The target is the ribosomal protein S18-alanine N-acetyltransferase of Heimdallarchaeum.

Target sequence: MIRIREMQTEDIVDVYDLERITFAFPFPELYISLIFFQNPDLCFALEIDVNLSNNNNSYSKIIGFILGGRSSFKSEAHILSIAIHRNFRKKGYGKMILRYFITRVKELGFNSIKLEVRVTNNYAINLYEKMGFKRIRTIRKYYEDRENAYLYRLIL

Starting nanobody, numbered sequentially along the chain: QVQLQESGGGLVQAGGSLRLSCAASGSISNIDIAGWYRQAPGKQRELVAVINYWTSYVADSVKGRFTISRDNAKNTVYLQMDSLRPEDTAVYYCNAIIEDDGPTEYWGQGTQVTVSS

Backbone model:
Amino acid sequence: MIRIREMQTEDIVDVYDLERITFAFPFPELYISLIFFQNPDLCFALEIDVNLSNNNNSYSKIIGFILGGRSSFKSEAHILSIAIHRNFRKKGYGKMILRYFITRVKELGFNSIKLEVRVTNNYAINLYEKMGFKRIRTIRKYYEDRENAYLYRLIL
Amino acid sequence: QVQLQESGGGLVQAGGSLRLSCAASGSISNIDIAGWYRQAPGKQRELVAVINYWTSYVADSVKGRFTISRDNAKNTVYLQMDSLRPEDTAVYYCNAIIEDDGPTEYWGQGTQVTVSS
Repeated sequence: MIRIREMQTEDIVDVYDLERITFAFPFPELYISLIFFQNPDLCFALEIDVNLSNNNNSYSKIIGFILGGRSSFKSEAHILSIAIHRNFRKKGYGKMILRYFITRVKELGFNSIKLEVRVTNNYAINLYEKMGFKRIRTIRKYYEDRENAYLYRLIL
Repeated sequence: QVQLQESGGGLVQAGGSLRLSCAASGSISNIDIAGWYRQAPGKQRELVAVINYWTSYVADSVKGRFTISRDNAKNTVYLQMDSLRPEDTAVYYCNAIIEDDGPTEYWGQGTQVTVSS
């Protein structure tokens, strides 16, 4: 069973663990904590129920997240980090959590969403363009390893 | 090389107070973000408080009892713990981000806080 919900304080450690194994240059845990406390209404977790063998016990595991912030431009949300656990990729979960985020930021009254993406991340680029994001510009040497980013924006 | 040193832990009776300190030494840059985590035996570590330049946040479980603050001149971060309860017993870790050539995260060695009933 798959659910998307608002992130809670108790999720920070699990979100950081997923961030750390997903990205070459992950956000530090304390930075994730600050993002969440400043923007609790823009941070979401994707969780899956895991049944324990041969009993009625189950628990939920976080397999994806989105960390959102507010841009310096008025009424613009900023996707700061988004991840789906490697074993759960290419199953539509990235599209699902991104759609959830878009719906929630519309409800909050935002006019646009921006994000940055590695120029080599063709899968994410295709997803964003299919969701209506438009490429705005290239940001040279944006990432710690000096890879360029594309800036994308979705008008709401 | 930056090092974080916690102090101020110890044994205290329920209802008492402690003040933890975390001093950064070594290379000079200001602490950009600092926080306190705690871990009780057999439990997952949890965030207690976080502070940047002007804004601080505490976890709901300690809201109204704990306060995080900083002294930038001393590169020191504090956790004031009031109205202590036995469930606050844990090792408390200082954590800081210092942004020189990118955000570098540092951890202290931890200080034990024990609250007896």

All structures and effects described here come from computational prediction and assessment of the binding interface, not from measurement.

## Mutant 1: G35V

G35V, in the nanobody's CDR1, gives a poorer predicted binder than the starting design, which remains the parent. Valine adds a branched side chain where there was none, but neither molecule is placed reliably on the target, so contacts cannot explain the difference.

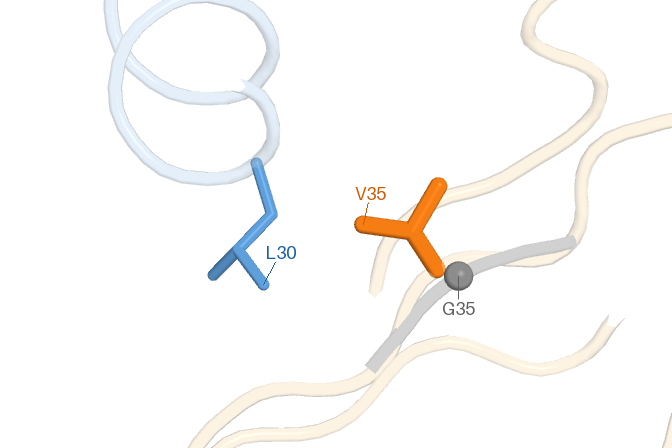
G35V beside target L30, with the old residue in gray, the new one in orange and the target's in blue. Only one of the repeated predictions is pictured each time, with dashes for its possible hydrogen bonds; the discussion ignores those that don't recur across predictions.

## Mutant 2: Y57R

With Y57R in CDR2, computed binding goes down. An aromatic ring gives way to a flexible, positively charged side chain. The binding mode is still uncertain, and so is the cause of the loss.

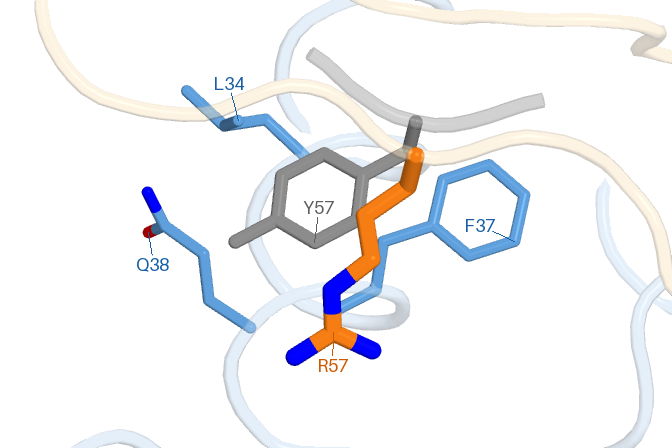
Y57R with target L34, F37 and Q38.

## Mutant 3: V50I/V58Y

The CDR2 pair V50I/V58Y is expected to enhance affinity, and this mutant becomes the parent. A defined complex now emerges, in which binder I50 lies against L30, S33, L34 and F37 on a target helix, while Y58 only grazes target F37. Isoleucine's extra carbon may fit this largely hydrophobic face better, although neither substitution is tested alone.

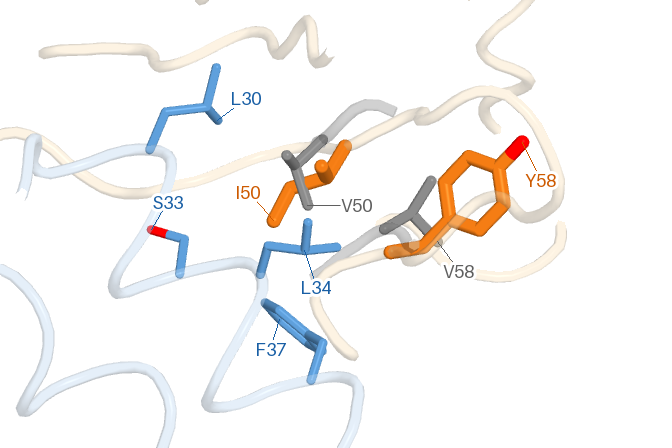
V50I/V58Y with target L30, S33, L34 and F37.

## Mutant 4: I50M

I50M is a poorer predicted binder than its parent. The isoleucine rests on target L30, S33, L34 and F37, whereas methionine leaves the docking uncertain. Both are hydrophobic, which suggests that the compact, branched shape matters too.

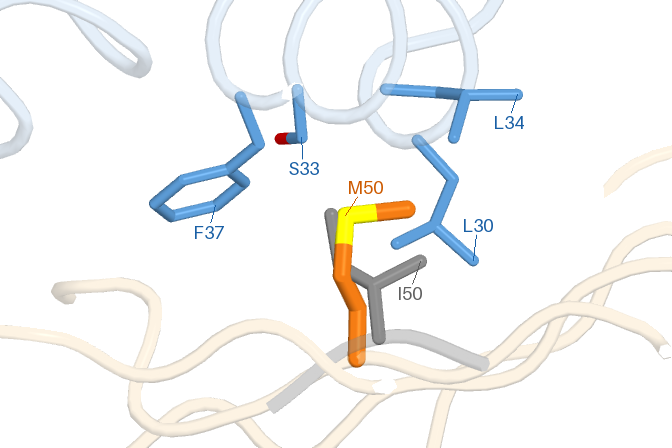
I50M with target L30, S33, L34 and F37.

## Mutant 5: G35P/N52K

Computed binding goes down sharply with G35P/N52K. In the parent, G35 brushes target L30 and N52 brushes target L34 and Q38; the mutant has no dependable placement. Proline may distort the backbone, or lysine may bring charge too near a nonpolar surface.

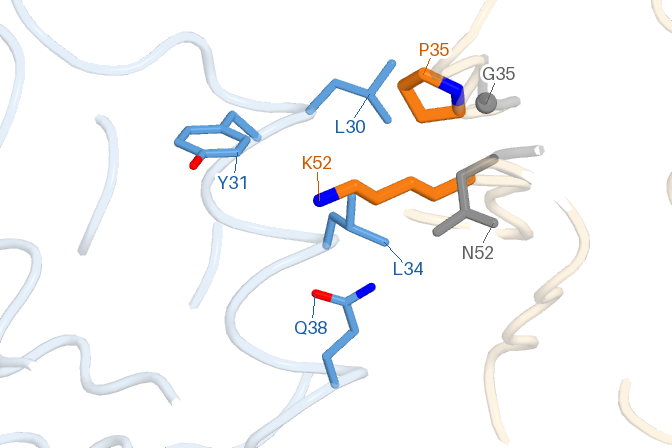
G35P/N52K laid onto the parent's pose, with target L30, Y31, L34 and Q38.

## Mutant 6: I33F/Y57L/N95W/E105L

I33F/Y57L/N95W/E105L is expected to reduce affinity greatly. All four positions meet the target in the parent: I33 at L30 and L34, Y57 at L34, F37 and Q38, N95 at L30, and E105 at P28. Binder E105 also hydrogen-bonds to the backbone of target E29 and L30. The mutant loses its defined orientation, perhaps because two new aromatic side chains crowd target L30, but no single substitution can be blamed.

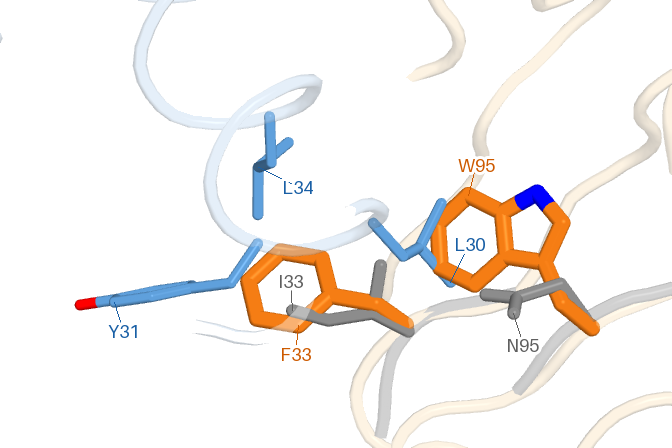
I33F and N95W laid onto the parent's pose, with target L30, Y31 and L34.

## Mutant 7: I33Q

I33Q alone makes a much poorer predicted binder. The CDR1 isoleucine covers target L30 and L34, and with glutamine the complex becomes ill defined. A polar amide is probably a poor partner for two leucine side chains, which offer it no hydrogen bonds.

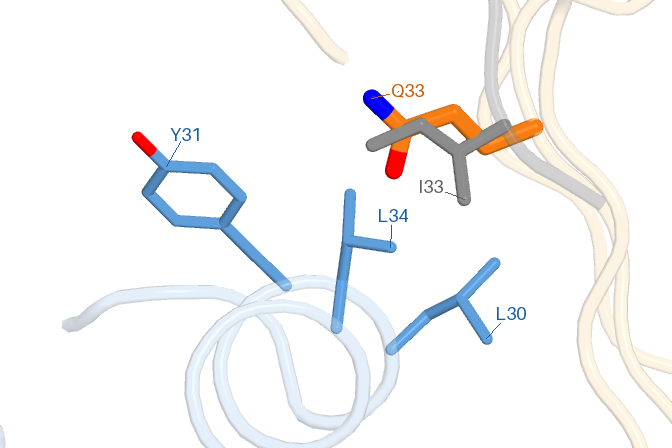
I33Q with target L30, Y31 and L34.

## Mutant 8: I33T/N95Y

With I33T/N95Y, computed binding goes down steeply. Both parent residues touch target L30, with I33 also reaching L34, and the mutant cannot be placed reliably. Threonine keeps a branched shape but offers less nonpolar surface, while tyrosine may be too large for position 95.

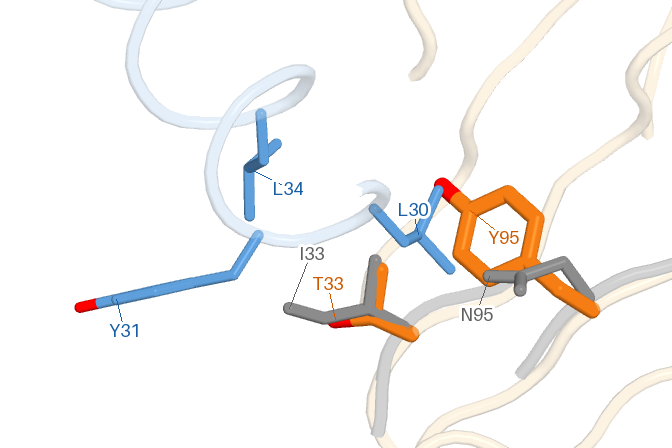
I33T/N95Y laid onto the parent's pose, with target L30, Y31 and L34.

## Mutant 9: I33M/G35I/I50R/N52Q

I33M/G35I/I50R/N52Q is a far poorer predicted binder. It replaces both isoleucines that cover target L30 and L34, along with two marginal contacts, and no clear binding mode survives. Burying arginine against this surface is plausibly costly, though the other substitutions may contribute.

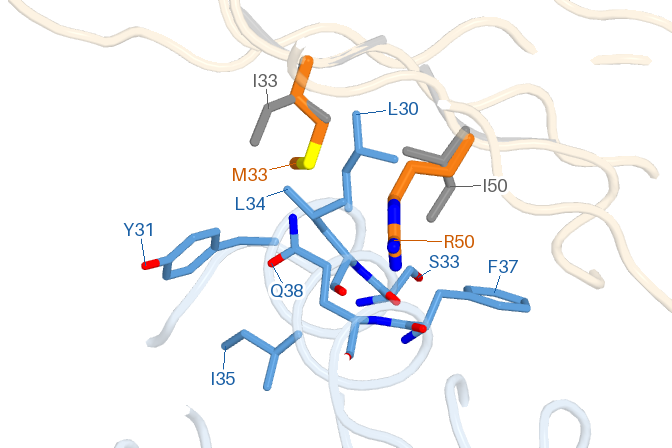
I33M and I50R laid onto the parent's pose, with target L30, Y31, S33, L34, I35, F37 and Q38.

## Mutant 10: Y57F

Y57F leaves computed binding essentially unchanged, and the parent keeps its tyrosine. Phenylalanine meets the same target residues, L34, F37 and Q38. The ring therefore appears to supply the contact, with little help from the hydroxyl.

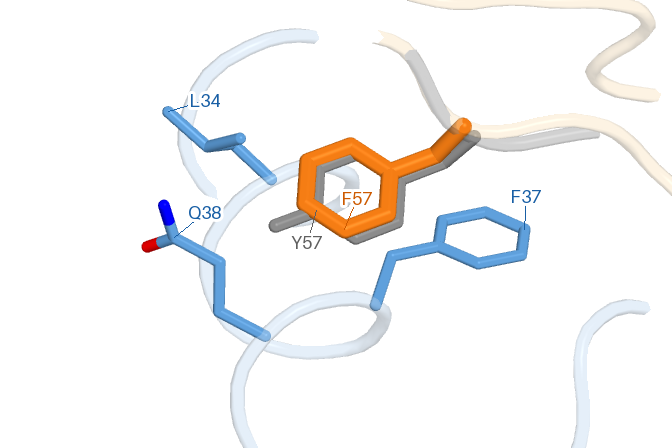
Y57F with target L34, F37 and Q38.

## Mutant 11: A34L/E105V

A34L/E105V is expected to reduce affinity. In the parent, A34 skims target L30, while E105 touches target P28 and hydrogen-bonds to the adjoining backbone. The mutant's placement is uncertain. Leucine may be too bulky and valine's side chain cannot form those bonds, but the two effects are not separated.

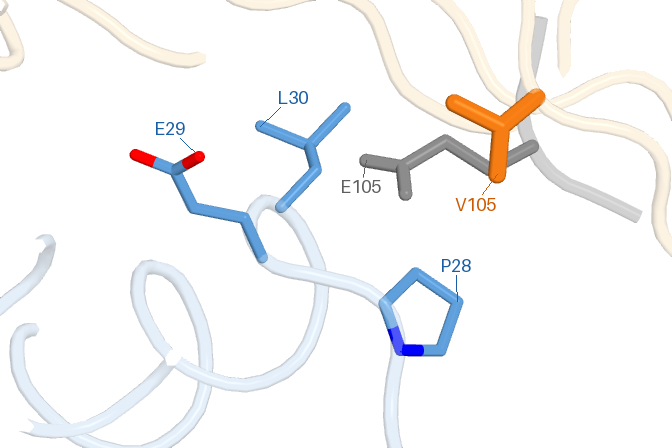
E105V with target P28, E29 and L30.

## Mutant 12: I33D

Computed binding goes down a long way with I33D. A short, charged side chain replaces the hydrophobic contact with target L30 and L34, and the docking becomes unreliable. Like the glutamine mutant, this one suggests that position 33 needs nonpolar surface.

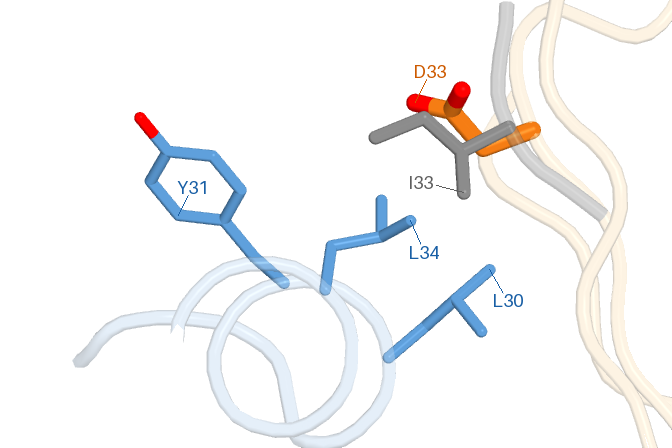
I33D with target L30, Y31 and L34.

## Mutant 13: P103S

P103S, in CDR3, is a much better predicted binder and becomes the parent. Serine settles against target P28, which proline only grazed, and binder E105 gains packing against target L30. Meanwhile binder L47, I50 and Y57 lose contact with target S33, L30 and Q38, respectively. This exchange does not readily explain so large a gain; removing proline's backbone constraint may let the loop sit more favorably.

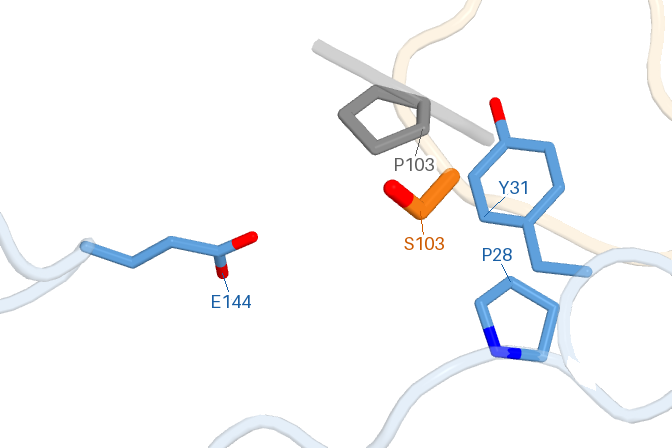
P103S with target P28, Y31 and E144.

## Mutant 14: A34G

A34G has no appreciable effect on predicted affinity and is not adopted here. Either residue makes only glancing contact with target L30, so the methyl group seems dispensable. Binder I50 regains its contact with that leucine, without evident benefit.

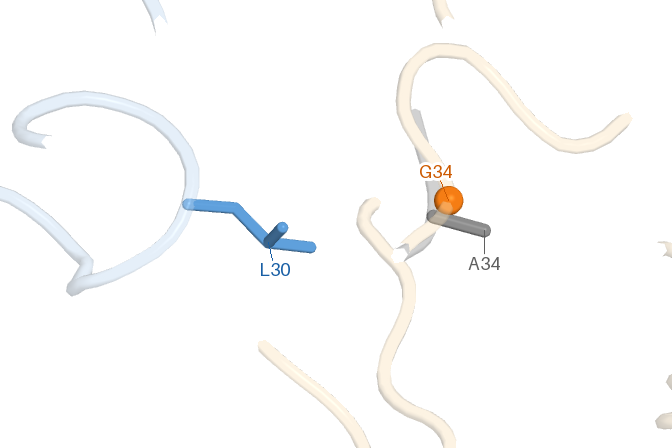
A34G beside target L30.

## Mutant 15: A34G/N52F/A59P/N95V

Computed binding goes up with A34G/N52F/A59P/N95V, and all four substitutions are carried forward. Binder F52 presses on target L34, and P59 on target T9 and F37, where their predecessors made only light contact. V95 offers target L30 a nonpolar partner in place of an amide, and G34 remains marginal.

Elsewhere, binder Y57 regains target Q38, while I50 loses target F37 and I97 loses target Y31. Binder E105 also comes close to the like charge of target E29. Better hydrophobic coverage may outweigh these costs, but the credit belongs to the set.

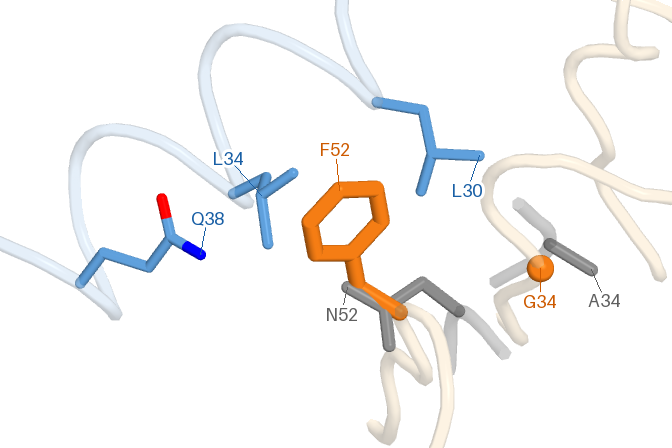
A34G and N52F with target L30, L34 and Q38.

## Mutant 16: I28D

With I28D, computed binding stays about level, and the parent is retained. Neither residue at this CDR1 position makes lasting contact with the target, which probably explains why a charge is tolerated. Binder S103 loses its contact with target P28 at no apparent cost.

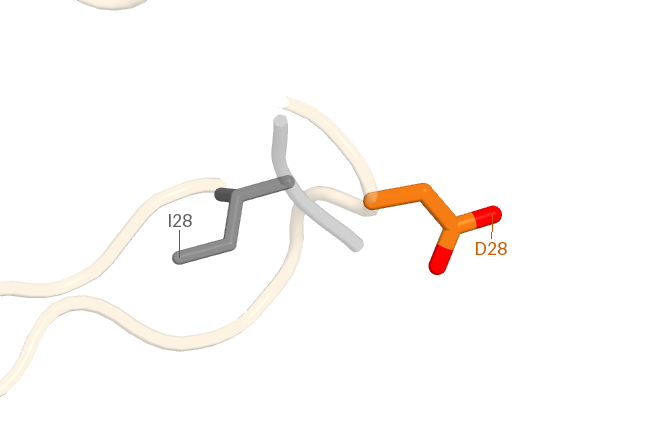
I28D, with no target residue near enough to be drawn.

## Mutant 17: E105G

E105G is expected to enhance affinity, and it passes into the parent. The glutamate lies against target P28, E29 and L30 and hydrogen-bonds to the backbone of the latter two, but also sits near the negative charge of E29. Glycine merely brushes P28. Binder I97 recovers target Y31, while S103 loses target P28.

Relief of repulsion, perhaps with added loop freedom, may be worth more than the lost bonds. Leucine and valine also removed this charge in poorer predicted binders, but in an earlier parent and alongside other substitutions.

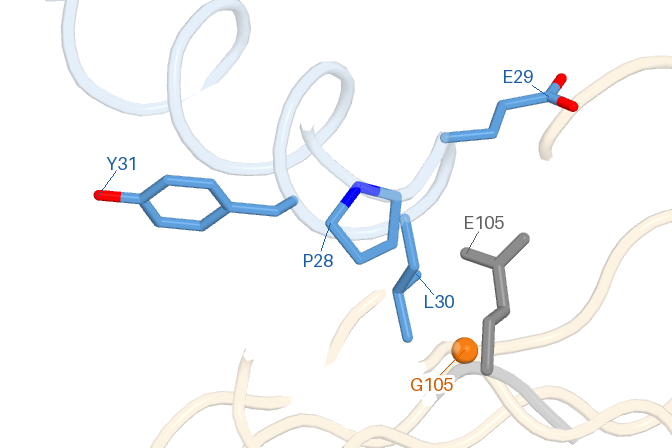
E105G with target P28, E29, L30 and Y31.

## Mutant 18: G34D/F52L/Y57T/Y58D

G34D/F52L/Y57T/Y58D is a far poorer predicted binder. It removes the F52 and Y57 rings, which together cover target L34, F37 and Q38, and puts aspartates at positions bordering target L30 and F37. No reliable complex results. Lost aromatic surface and charge beside nonpolar residues are both plausible causes.

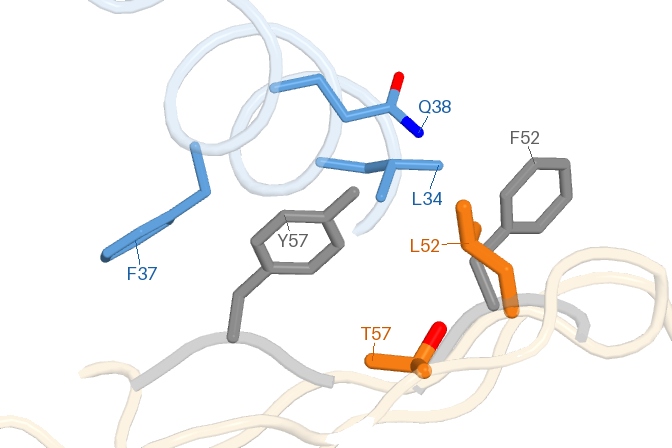
F52L and Y57T laid onto the parent's pose, with target L34, F37 and Q38.

## The resulting design

Mutant 17 is the best overall and a far better predicted binder than the starting nanobody. It carries A34G/V50I/N52F/V58Y/A59P/N95V/P103S/E105G, and its interface is modelled with confidence.

Final sequence: QVQLQESGGGLVQAGGSLRLSCAASGSISNIDIGGWYRQAPGKQRELVAIIFYWTSYYPDSVKGRFTISRDNAKNTVYLQMDSLRPEDTAVYYCVAIIEDDGSTGYWGQGTQVTVSS

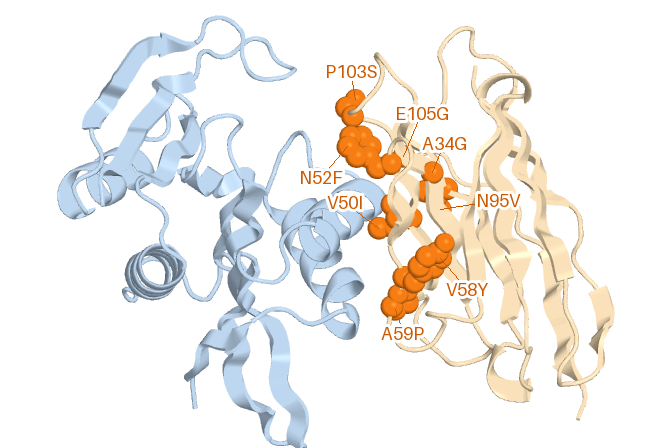
The final complex, with the target in pale blue, the binder in pale orange and side chains that differ from the start as orange spheres.

The predictions favor a hydrophobic surface fitted to the target's helical face at L30, L34 and F37. Binder I33 and I50 supply branched aliphatic side chains at its center, joined by V95 and I97 around target L30. Binder F52 and Y57 lay rings against target L34, with phenylalanine serving about as well at 57, and L47 and P59 meet target F37. The framework adds polar contacts, untested by substitution: Y37 hydrogen-bonds to target S33 and the E29 backbone, and R45 forms a salt bridge with target E29.

In CDR3, the predictions favor serine over proline at 103, and glycine over a glutamate near target E29 at 105. They disfavor polar or charged residues at binder position 33 and methionine at 50. Less certainly, because the evidence comes from combined substitutions, they also argue against large aromatics at 95, added bulk at 34 and new charges beside the target's hydrophobic face.